Side-chain changes in a nanobody designed against a RING-type E3 ubiquitin transferase

The target is a RING-type E3 ubiquitin transferase from Syncephalis pseudoplumigaleata, possibly one domain of it: MTSSAGAADAHNQADSHKRRGNELYTAQRYEDAIREYSTAIIQNPRVIAYYTNRALCYQKLEAYAAMEQDCRRAIEIDQHSGK

The starting nanobody, numbered sequentially like the target, is: QVQLVESGGGLVQAGGSLRLSCAASGRTSSIFAMGWFRQAQGKEREFVATILWSGGSTYYTNSVKGRFTISRDDATNTVYLQMNSLKPEDTAIYYCAANDGFGVTSFRNPDQYNYWGQGTQVTVSS

Backbone model:
């Protein structure tokens, strides 16, 4: 059973990693950005933006198979976020 | 900048088919996803379908699954919406939309799309 306080802390940490990933992406440090987005995903695995941002990094590195996998995951999450 | 131009709308009888096209031009290398939204008279714009540019993953609203197919042509940066078994409730202005993927939180939300066409009318008579 996960406490709501523990989940909120993990979500805050995940958002912090996404923001650092965004800075690295803007600096064109795509492999470093991937590490940050991947850490965000471990901490909060149902946030679409972590996967789409990581997919864009993979696109820049021409890692198209990894990009496609992240795109599929983002779509699966989006499909389940209906009501 | 990306420019989107739709075509293929028109008047069709229920049960009929139409194929919409959306040609993208400009900085098309920045496109991550392209899709279709529609707006019926008196209603808000609603998601119809999207296709992710890499790998061709597709996503449809439930009411069109099995009837509509979204596809793309990489050589011409064009997305198609094949609409079969059309119903009067499909009547709407259909808009093509595209985004660059960064920070997207839902492909179903029109606020997540950066570029829009001007729309094409589809009218399905009973």
């Amino acid at each position: 059973m996960t406490s709501s306080a523990g989940a909120a802390d993990a979500h805050n940490q995940a958002d912090s990693h996404k923001r650092r990933g965004n800075e690295l992406y803007t600096a064109q440090r795509y492999e470093d950005a991937i590490r940050e987005y991947s850490t965000a995903i471990i901490q909060n695995p149902r946030v679409i933006a972590y996967y789409t941002n990581r997919a864009l990094c993979y696109q820049k590195l021409e890692a198209y198979a990894a990009m496609e996998q992240d795109c599929r995951r983002a779509i699966e999450i989006d499909q389940h976020s209906g009501k | 900048q990306v420019q989107l131009v739709e075509s293929g709308g028109g008047l069709v009888q229920a049960g009929g088919s139409l194929r919409l096209s959306c040609a993208a031009s400009g900085r098309t290398s920045s496109i991550f996803a392209m899709g279709w939204f529609r707006q019926a008279q008196g209603k808000e714009r609603e998601f119809v379908a999207t296709i992710l540019w890499s790998g061709g993953s597709t996503y449809y609203t439930n009411s069109v699954k099995g009837r509509f197919t979204i596809s793309r042509d990489d050589a011409t940066n064009t997305v198609y919406l094949q609409m079969n078994s059309l119903k009067p409730e499909d009547t709407a202005i259909y808009y093509c939309a595209a985004n660059d993927g960064f920070g997207v939180t839902s492909f179903r939300n029109p606020d997540q799309y950066n570029y829009w066409g001007q729309g094409t009318q589809v009218t399905v008579s009973s």

All structures and binding outcomes are computed predictions, with no experiment behind them.

With G55L+G103L, predicted binding comes out weaker than for the parent, here the starting design. The binder's Gly55, in CDR2, grazes target Glu68, while Gly103, in CDR3, hydrogen-bonds through its backbone to target Asn53. The variant has no reliable pose. Both leucines put nonpolar bulk beside polar groups, so either could be responsible.

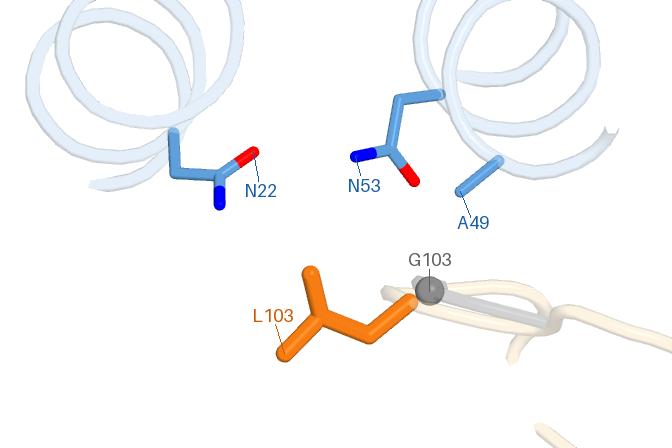
G103L is shown with target Asn22, Ala49 and Asn53, with the old side chain gray, the new one orange and target residues blue, as in all close-ups. The close-ups each come from a single predicted structure, whose polar contacts are dashed; the discussion ignores those that don't recur across predictions.

The F102M+G103R changes are predicted to hurt binding. In the parent's CDR3, Phe102 lies against target Asn22, Tyr25, Asn53 and Leu56. The variant cannot be placed with confidence. Flexible methionine may fill that site less well than a ring, or arginine may be too long to sit beside target Asn53.

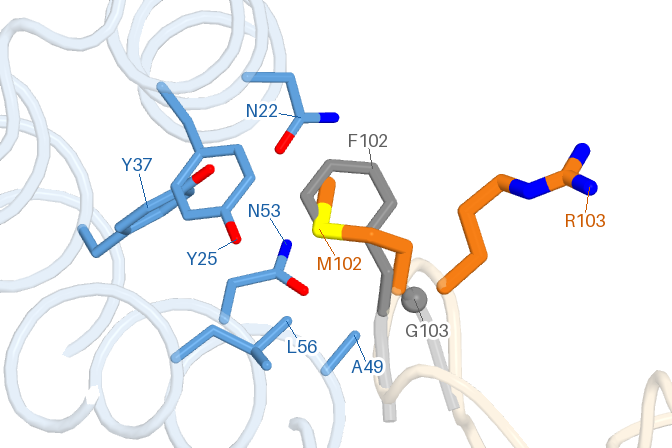
F102M+G103R is shown with target Asn22, Tyr25, Asn53 and Leu56.

Per the model, G55D+D100E probably leaves recognition of the target intact. The binder's Asp55 rests against target Glu68, where the added contact may offset repulsion between like charges. Glu100 in CDR3 only brushes target Leu56, as the aspartate does, and binder Phe32 loses contact with target Met67. The parent is retained.

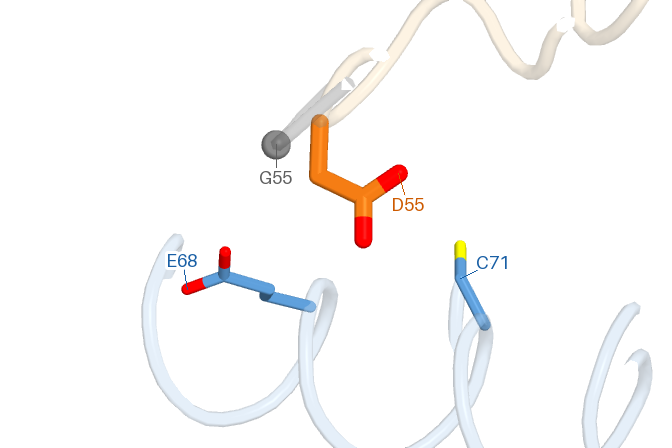
G55D is shown with target Glu68 and Cys71.

From what the model says, F102V+V104S likely diminishes binding. Valine is too short to replace the ring of binder Phe102, which may cost the packing around target Tyr25 and Leu56. Binder Val104 makes a main-chain hydrogen bond with target Ala49, which serine could in principle keep. With no dependable pose, the cause remains open.

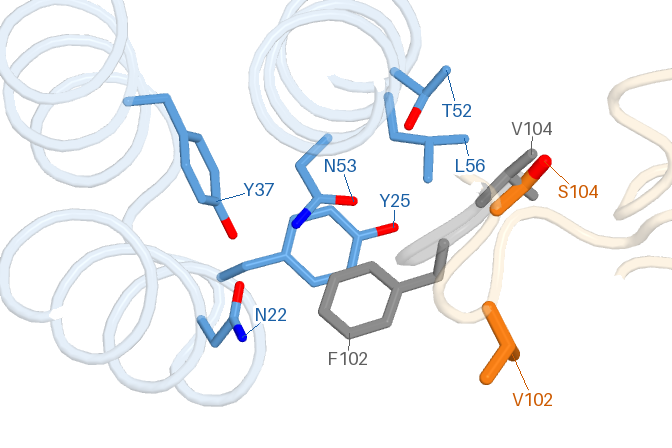
F102V+V104S is laid onto the parent's pose, with target Asn22, Tyr25, Thr52, Asn53 and Leu56.

With D100W+F107R in place, the target is predicted to be engaged worse than by the parent, and the pose is uncertain. The binder's Phe107, in CDR3, covers target Thr52 and Ile75 and forms a backbone hydrogen bond to target Asp78. Arginine plausibly suits this largely nonpolar patch poorly, although tryptophan also adds bulk where binder Asp100 hardly reaches target Leu56.

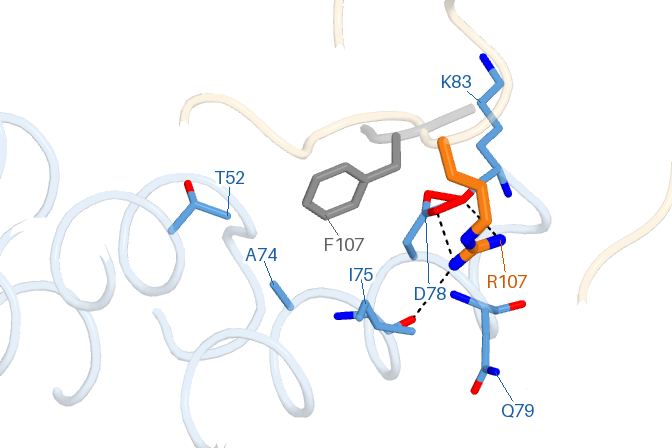
F107R is shown with target Thr52, Ile75 and Asp78.

With T105I, computed binding comes out weaker than for the parent, and no convincing pose emerges. The binder's Thr105, in CDR3, makes only marginal contact with target Ile48, which does not explain the loss. A larger side chain without a hydroxyl may disturb the loop.

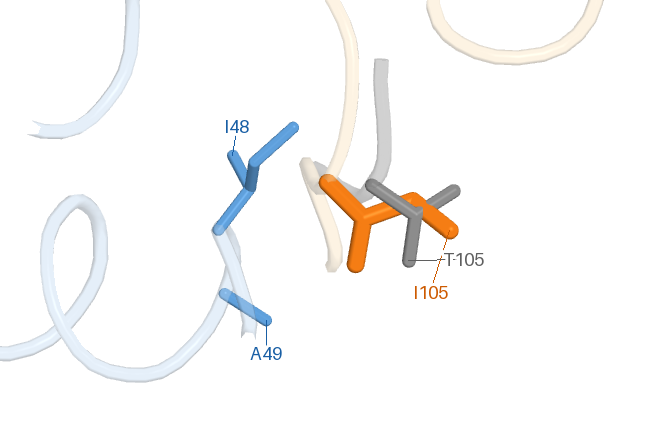
T105I is laid onto the parent's pose, with target Ile48 and Ala49.

The F102Y change is predicted to hurt binding and leaves the pose unresolved. It adds only a hydroxyl to the binder ring that meets target Asn22, Tyr25, Asn53 and Leu56. This suggests a snug site with little room for a polar group at the ring's tip.

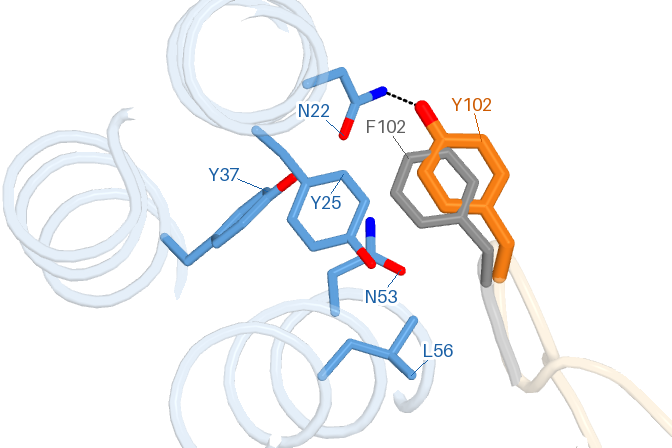
F102Y is shown with target Asn22, Tyr25, Tyr37, Asn53 and Leu56.

Per the model, L52M+T105S probably enhances recognition of the target by a wide margin, and the variant becomes the parent. Met52 in CDR2 keeps leucine's contacts with target Cys71 and Ile75, while binder Ser105 lightly touches target Ile48 and Ala49. Binder Tyr59 gains hydrogen bonds to the backbone of target Asp78 and Gln79, and the backbone of binder Val104 switches its bond from target Ala49 to Thr52. A flexible methionine and a smaller serine may let the loops settle better, but their effects cannot be separated.

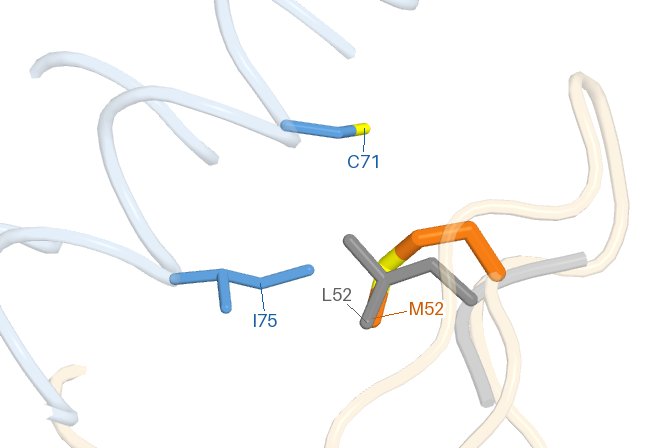
L52M is shown with target Cys71 and Ile75.

From what the model says, F32E+Y59V likely diminishes binding greatly. Phe32 in CDR1 sits on a mostly nonpolar helical surface formed by target Thr52, Ala55, Leu56 and Cys71, where burying glutamate should be costly. In CDR2, valine cannot reproduce the side-chain hydrogen bonds of Tyr59 to target Asp78 and Gln79, or its reach across Ile75. No trustworthy pose is available to distinguish these explanations.

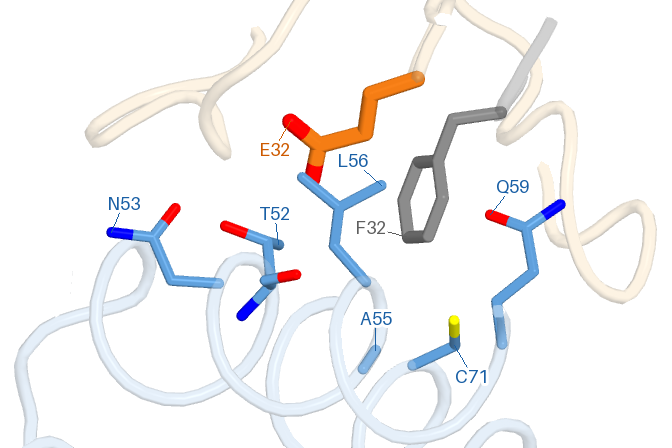
F32E is shown with target Thr52, Ala55, Leu56 and Cys71.

With S57Y+V104W in place, the target is predicted to be engaged far worse than by the parent. Ser57 in CDR2 hydrogen-bonds to target Glu68, and the backbone of binder Val104 bonds to target Thr52. The variant's placement is uncertain, but either aromatic ring could crowd a spot where a small residue allows close approach.

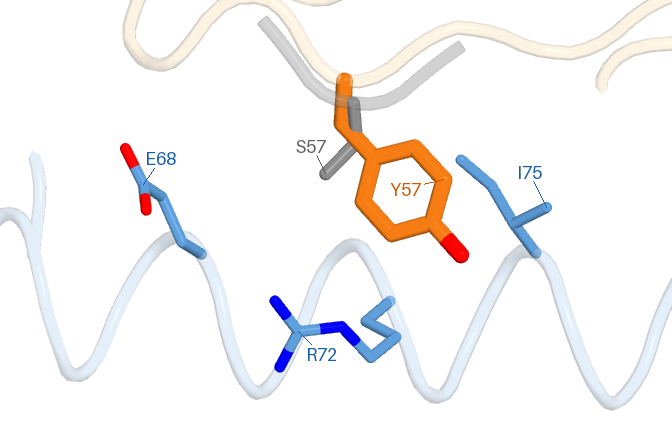
S57Y is shown with target Glu68, Arg72 and Ile75.

With G101Y+R108T, predicted binding comes out much weaker than for the parent, without a credible pose. In CDR3, Gly101 skims target Thr52, Asn53 and Leu56, while Arg108 leans on target Asp78 and hydrogen-bonds to the backbone of target Gly82. Tyrosine may not fit in place of glycine, and threonine lacks arginine's reach and positive charge.

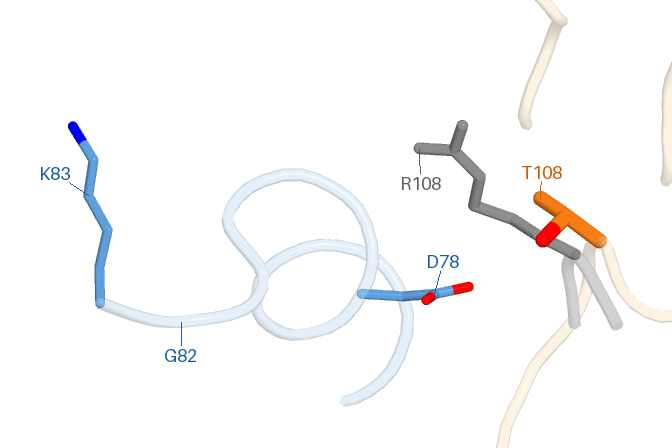
R108T is shown with target Asp78, Gly82 and Lys83.

The S54K change is predicted to help binding and is carried forward. Ser54 in CDR2 contacts only target Met67, whereas lysine also reaches target Gln59 and Tyr64. No salt bridge appears, so the benefit probably comes from its long aliphatic stem. Binder Val104 also gains packing against target Thr52, and the hydrogen bond from binder Tyr59 moves from the backbone of target Asp78 to its side chain.

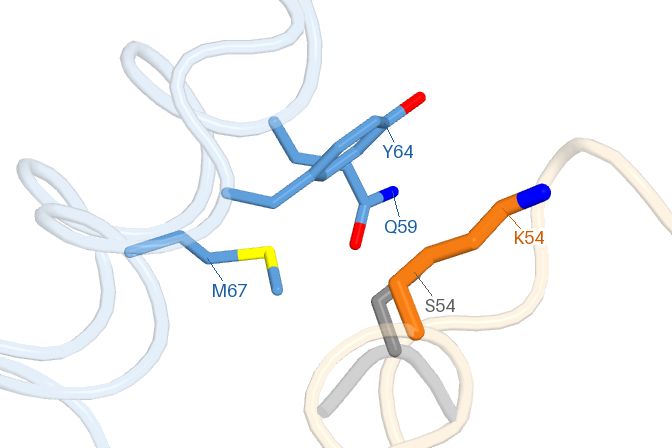
S54K is shown with target Gln59, Tyr64 and Met67.

Per the model, Y59L+G103N probably enhances recognition of the target, and both changes enter the parent. Binder Asn103 keeps the backbone bond to target Asn53 and adds side-chain hydrogen bonds to target Asn22 and Asn53, a good match of amide to amides. Binder Leu59 stays against target Asp78 and Gln79 but gives up tyrosine's hydrogen bonds and its contact with target Ile75. Binder Ser57 now meets Ile75, and binder Thr58 bonds through its backbone to Gln79. Binder Phe32 gains contact with target Thr52 as Val104 loses it, and binder Lys54 leaves target Tyr64. The gain cannot be assigned to either change alone.

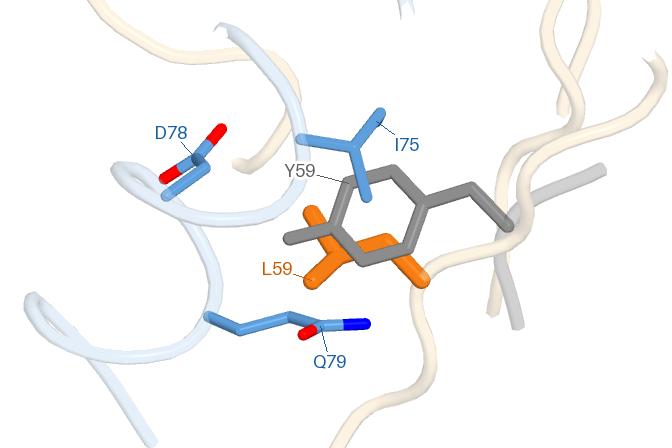
Y59L is shown with target Ile75, Asp78 and Gln79.

From what the model says, L59I+F107L likely diminishes binding sharply. Binder Leu107 keeps the backbone bond to target Asp78 but loses the ring's packing on target Thr52 and Ile75. Binder Ile59 contacts Ile75 in place of target Gln79. Hydrogen bonds from binder Thr58 to Gln79 and binder Ser106 to Asp78 also disappear, suggesting that side-chain shape matters here as well as hydrophobicity.

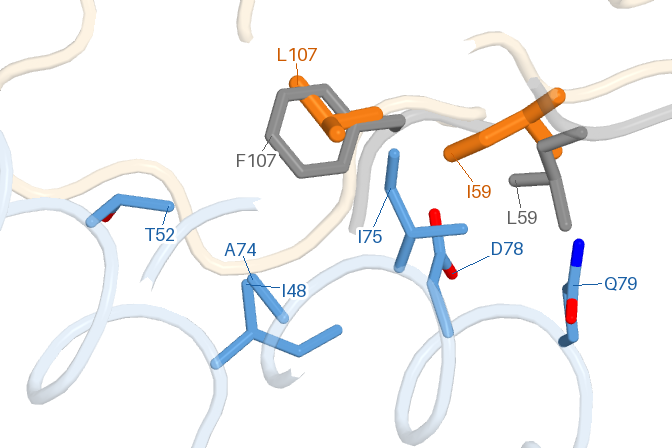
L59I+F107L is shown with target Thr52, Ile75, Asp78 and Gln79.

With K54F+F102L in place, the target is predicted to be engaged about as well as by the parent, which is retained. Binder Phe54 extends lysine's contact with target Met67 to Tyr64 and Glu68. Binder Leu102 holds on to target Tyr25 and Leu56 but no longer reaches Asn22 and Asn53. A gain at one site may balance a loss at the other, or both may be tolerated.

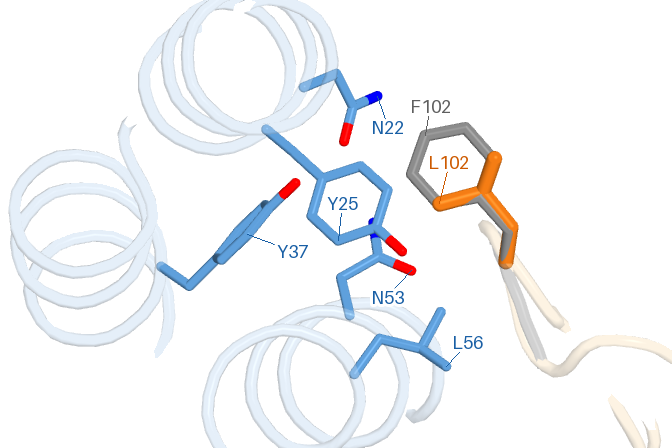
F102L is shown with target Asn22, Tyr25, Asn53 and Leu56.

With G55N+F107H, computed binding comes out far weaker than for the parent, despite new hydrogen bonds. Binder Asn55 rests on target Glu68 and bonds to its backbone. Binder His107 retains target Ile75 and adds a side-chain bond to target Asp78, but loses target Thr52. Binder Phe32 also leaves Thr52, and binder Ser106 loses its bond to Asp78. The polar gains apparently fail to make up for these losses.

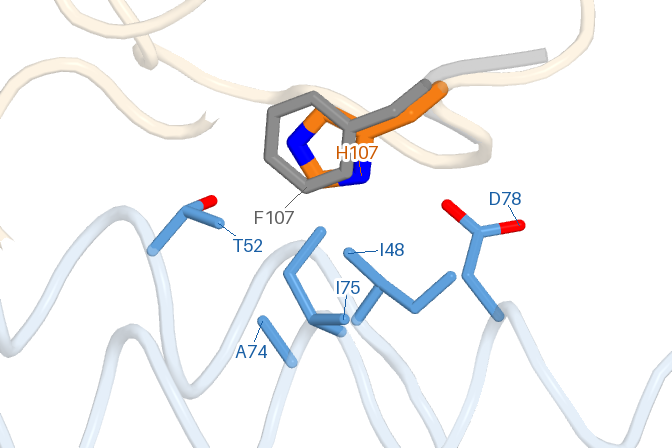
F107H is shown with target Thr52, Ile75 and Asp78.

The F102T change is predicted to hurt binding severely. Where the binder's phenylalanine packs against target Asn22, Tyr25, Asn53 and Leu56, threonine only grazes the last two. Because this is a single change, it points clearly to the value of filling this site with a sizeable nonpolar group.

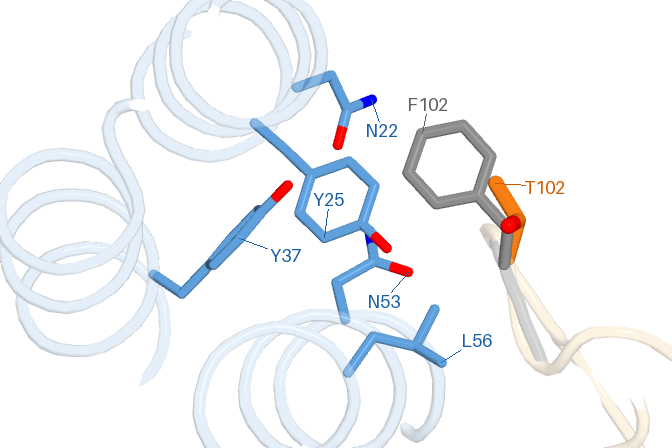
F102T is shown with target Asn22, Tyr25, Asn53 and Leu56.

Per the model, G101L+S106R probably impairs recognition of the target heavily. Binder Leu101 loses glycine's backbone bond to target Thr52 and scarcely touches target Leu56. Binder Arg106 replaces serine's hydrogen bond to target Asp78 with a salt bridge and also bonds to target Ser81, while packing on Asp78 passes from binder Arg108 to Phe107. Binder Ser29 and Lys54 gain contacts with target Gln59 and Tyr64, respectively. Displacement of CDR3 may outweigh these additions.

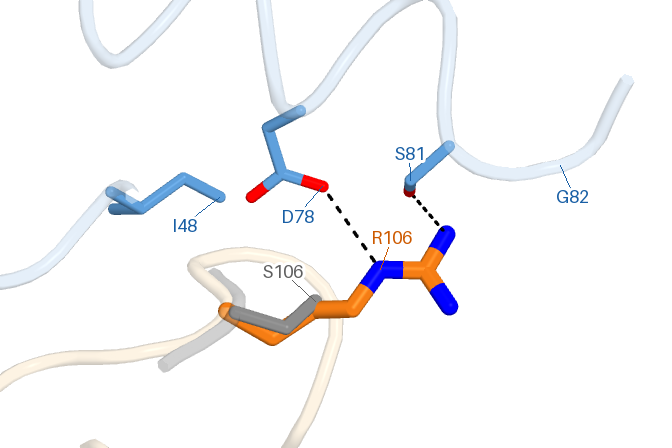
S106R is shown with target Asp78 and Ser81.

From what the model says, L59V+S106D likely diminishes binding substantially. Binder Asp106 puts a negative charge beside target Asp78 in place of a hydrogen bond. Binder Val59 contacts target Ile75 instead of Asp78 and Gln79, and binder Thr58 and Arg108 lose backbone-mediated bonds to Gln79 and Asp78, respectively. New target contacts from binder Val104 and Phe107 do not compensate. Both repulsion and the shorter side chain may contribute.

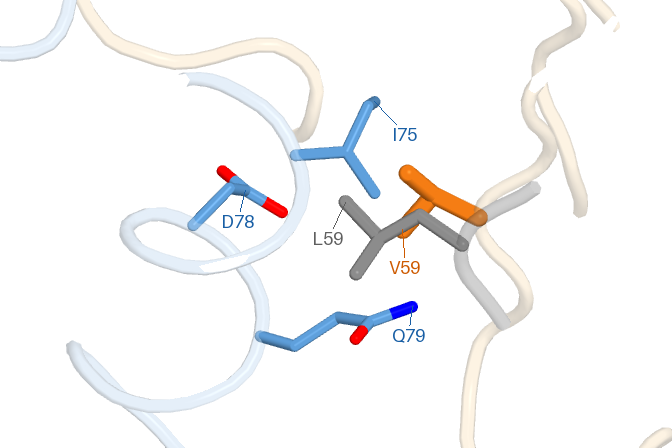
L59V is shown with target Ile75, Asp78 and Gln79.

The best design carries L52M+S54K+Y59L+G103N+T105S. It has a confidently modelled interface and is predicted to bind far better than the starting nanobody.

Its sequence is: QVQLVESGGGLVQAGGSLRLSCAASGRTSSIFAMGWFRQAQGKEREFVATIMWKGGSTLYTNSVKGRFTISRDDATNTVYLQMNSLKPEDTAIYYCAANDGFNVSSFRNPDQYNYWGQGTQVTVSS

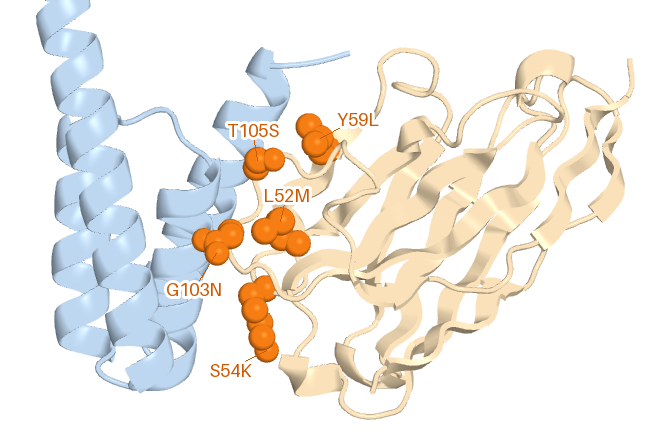
The final complex is shown with the target pale blue, the binder pale orange and the side chains that differ from the start as orange spheres.

The predictions favor a binder that covers this target's helices with well-fitted nonpolar side chains. Phenylalanine suits binder position 32, over target Ala55, Leu56 and Cys71, and position 107, over target Thr52 and Ile75. It also suits position 102, against target Tyr25 and Leu56, where leucine is tolerated alongside K54F. In CDR2, the favored design has Met52 on target Cys71 and Ile75, a long side chain at position 54 on target Met67, and Leu59 against target Asp78 and Gln79.

The preferred polar contacts are binder Asn103 with target Asn22 and Asn53, and binder Ser106 and Arg108 with target Asp78. Backbone bonds from binder positions 58, 101, 103, 104 and 107 complete the interface. The predictions argue against tyrosine or threonine at binder position 102 and isoleucine at 105. Less certainly, because these changes come in pairs, they disfavor bulk at 101 and 104, valine or isoleucine at 59, charge on the nonpolar patches and an acid beside target Asp78. Extra hydrogen bonds or salt bridges do not improve predicted binding when established packing is lost with them.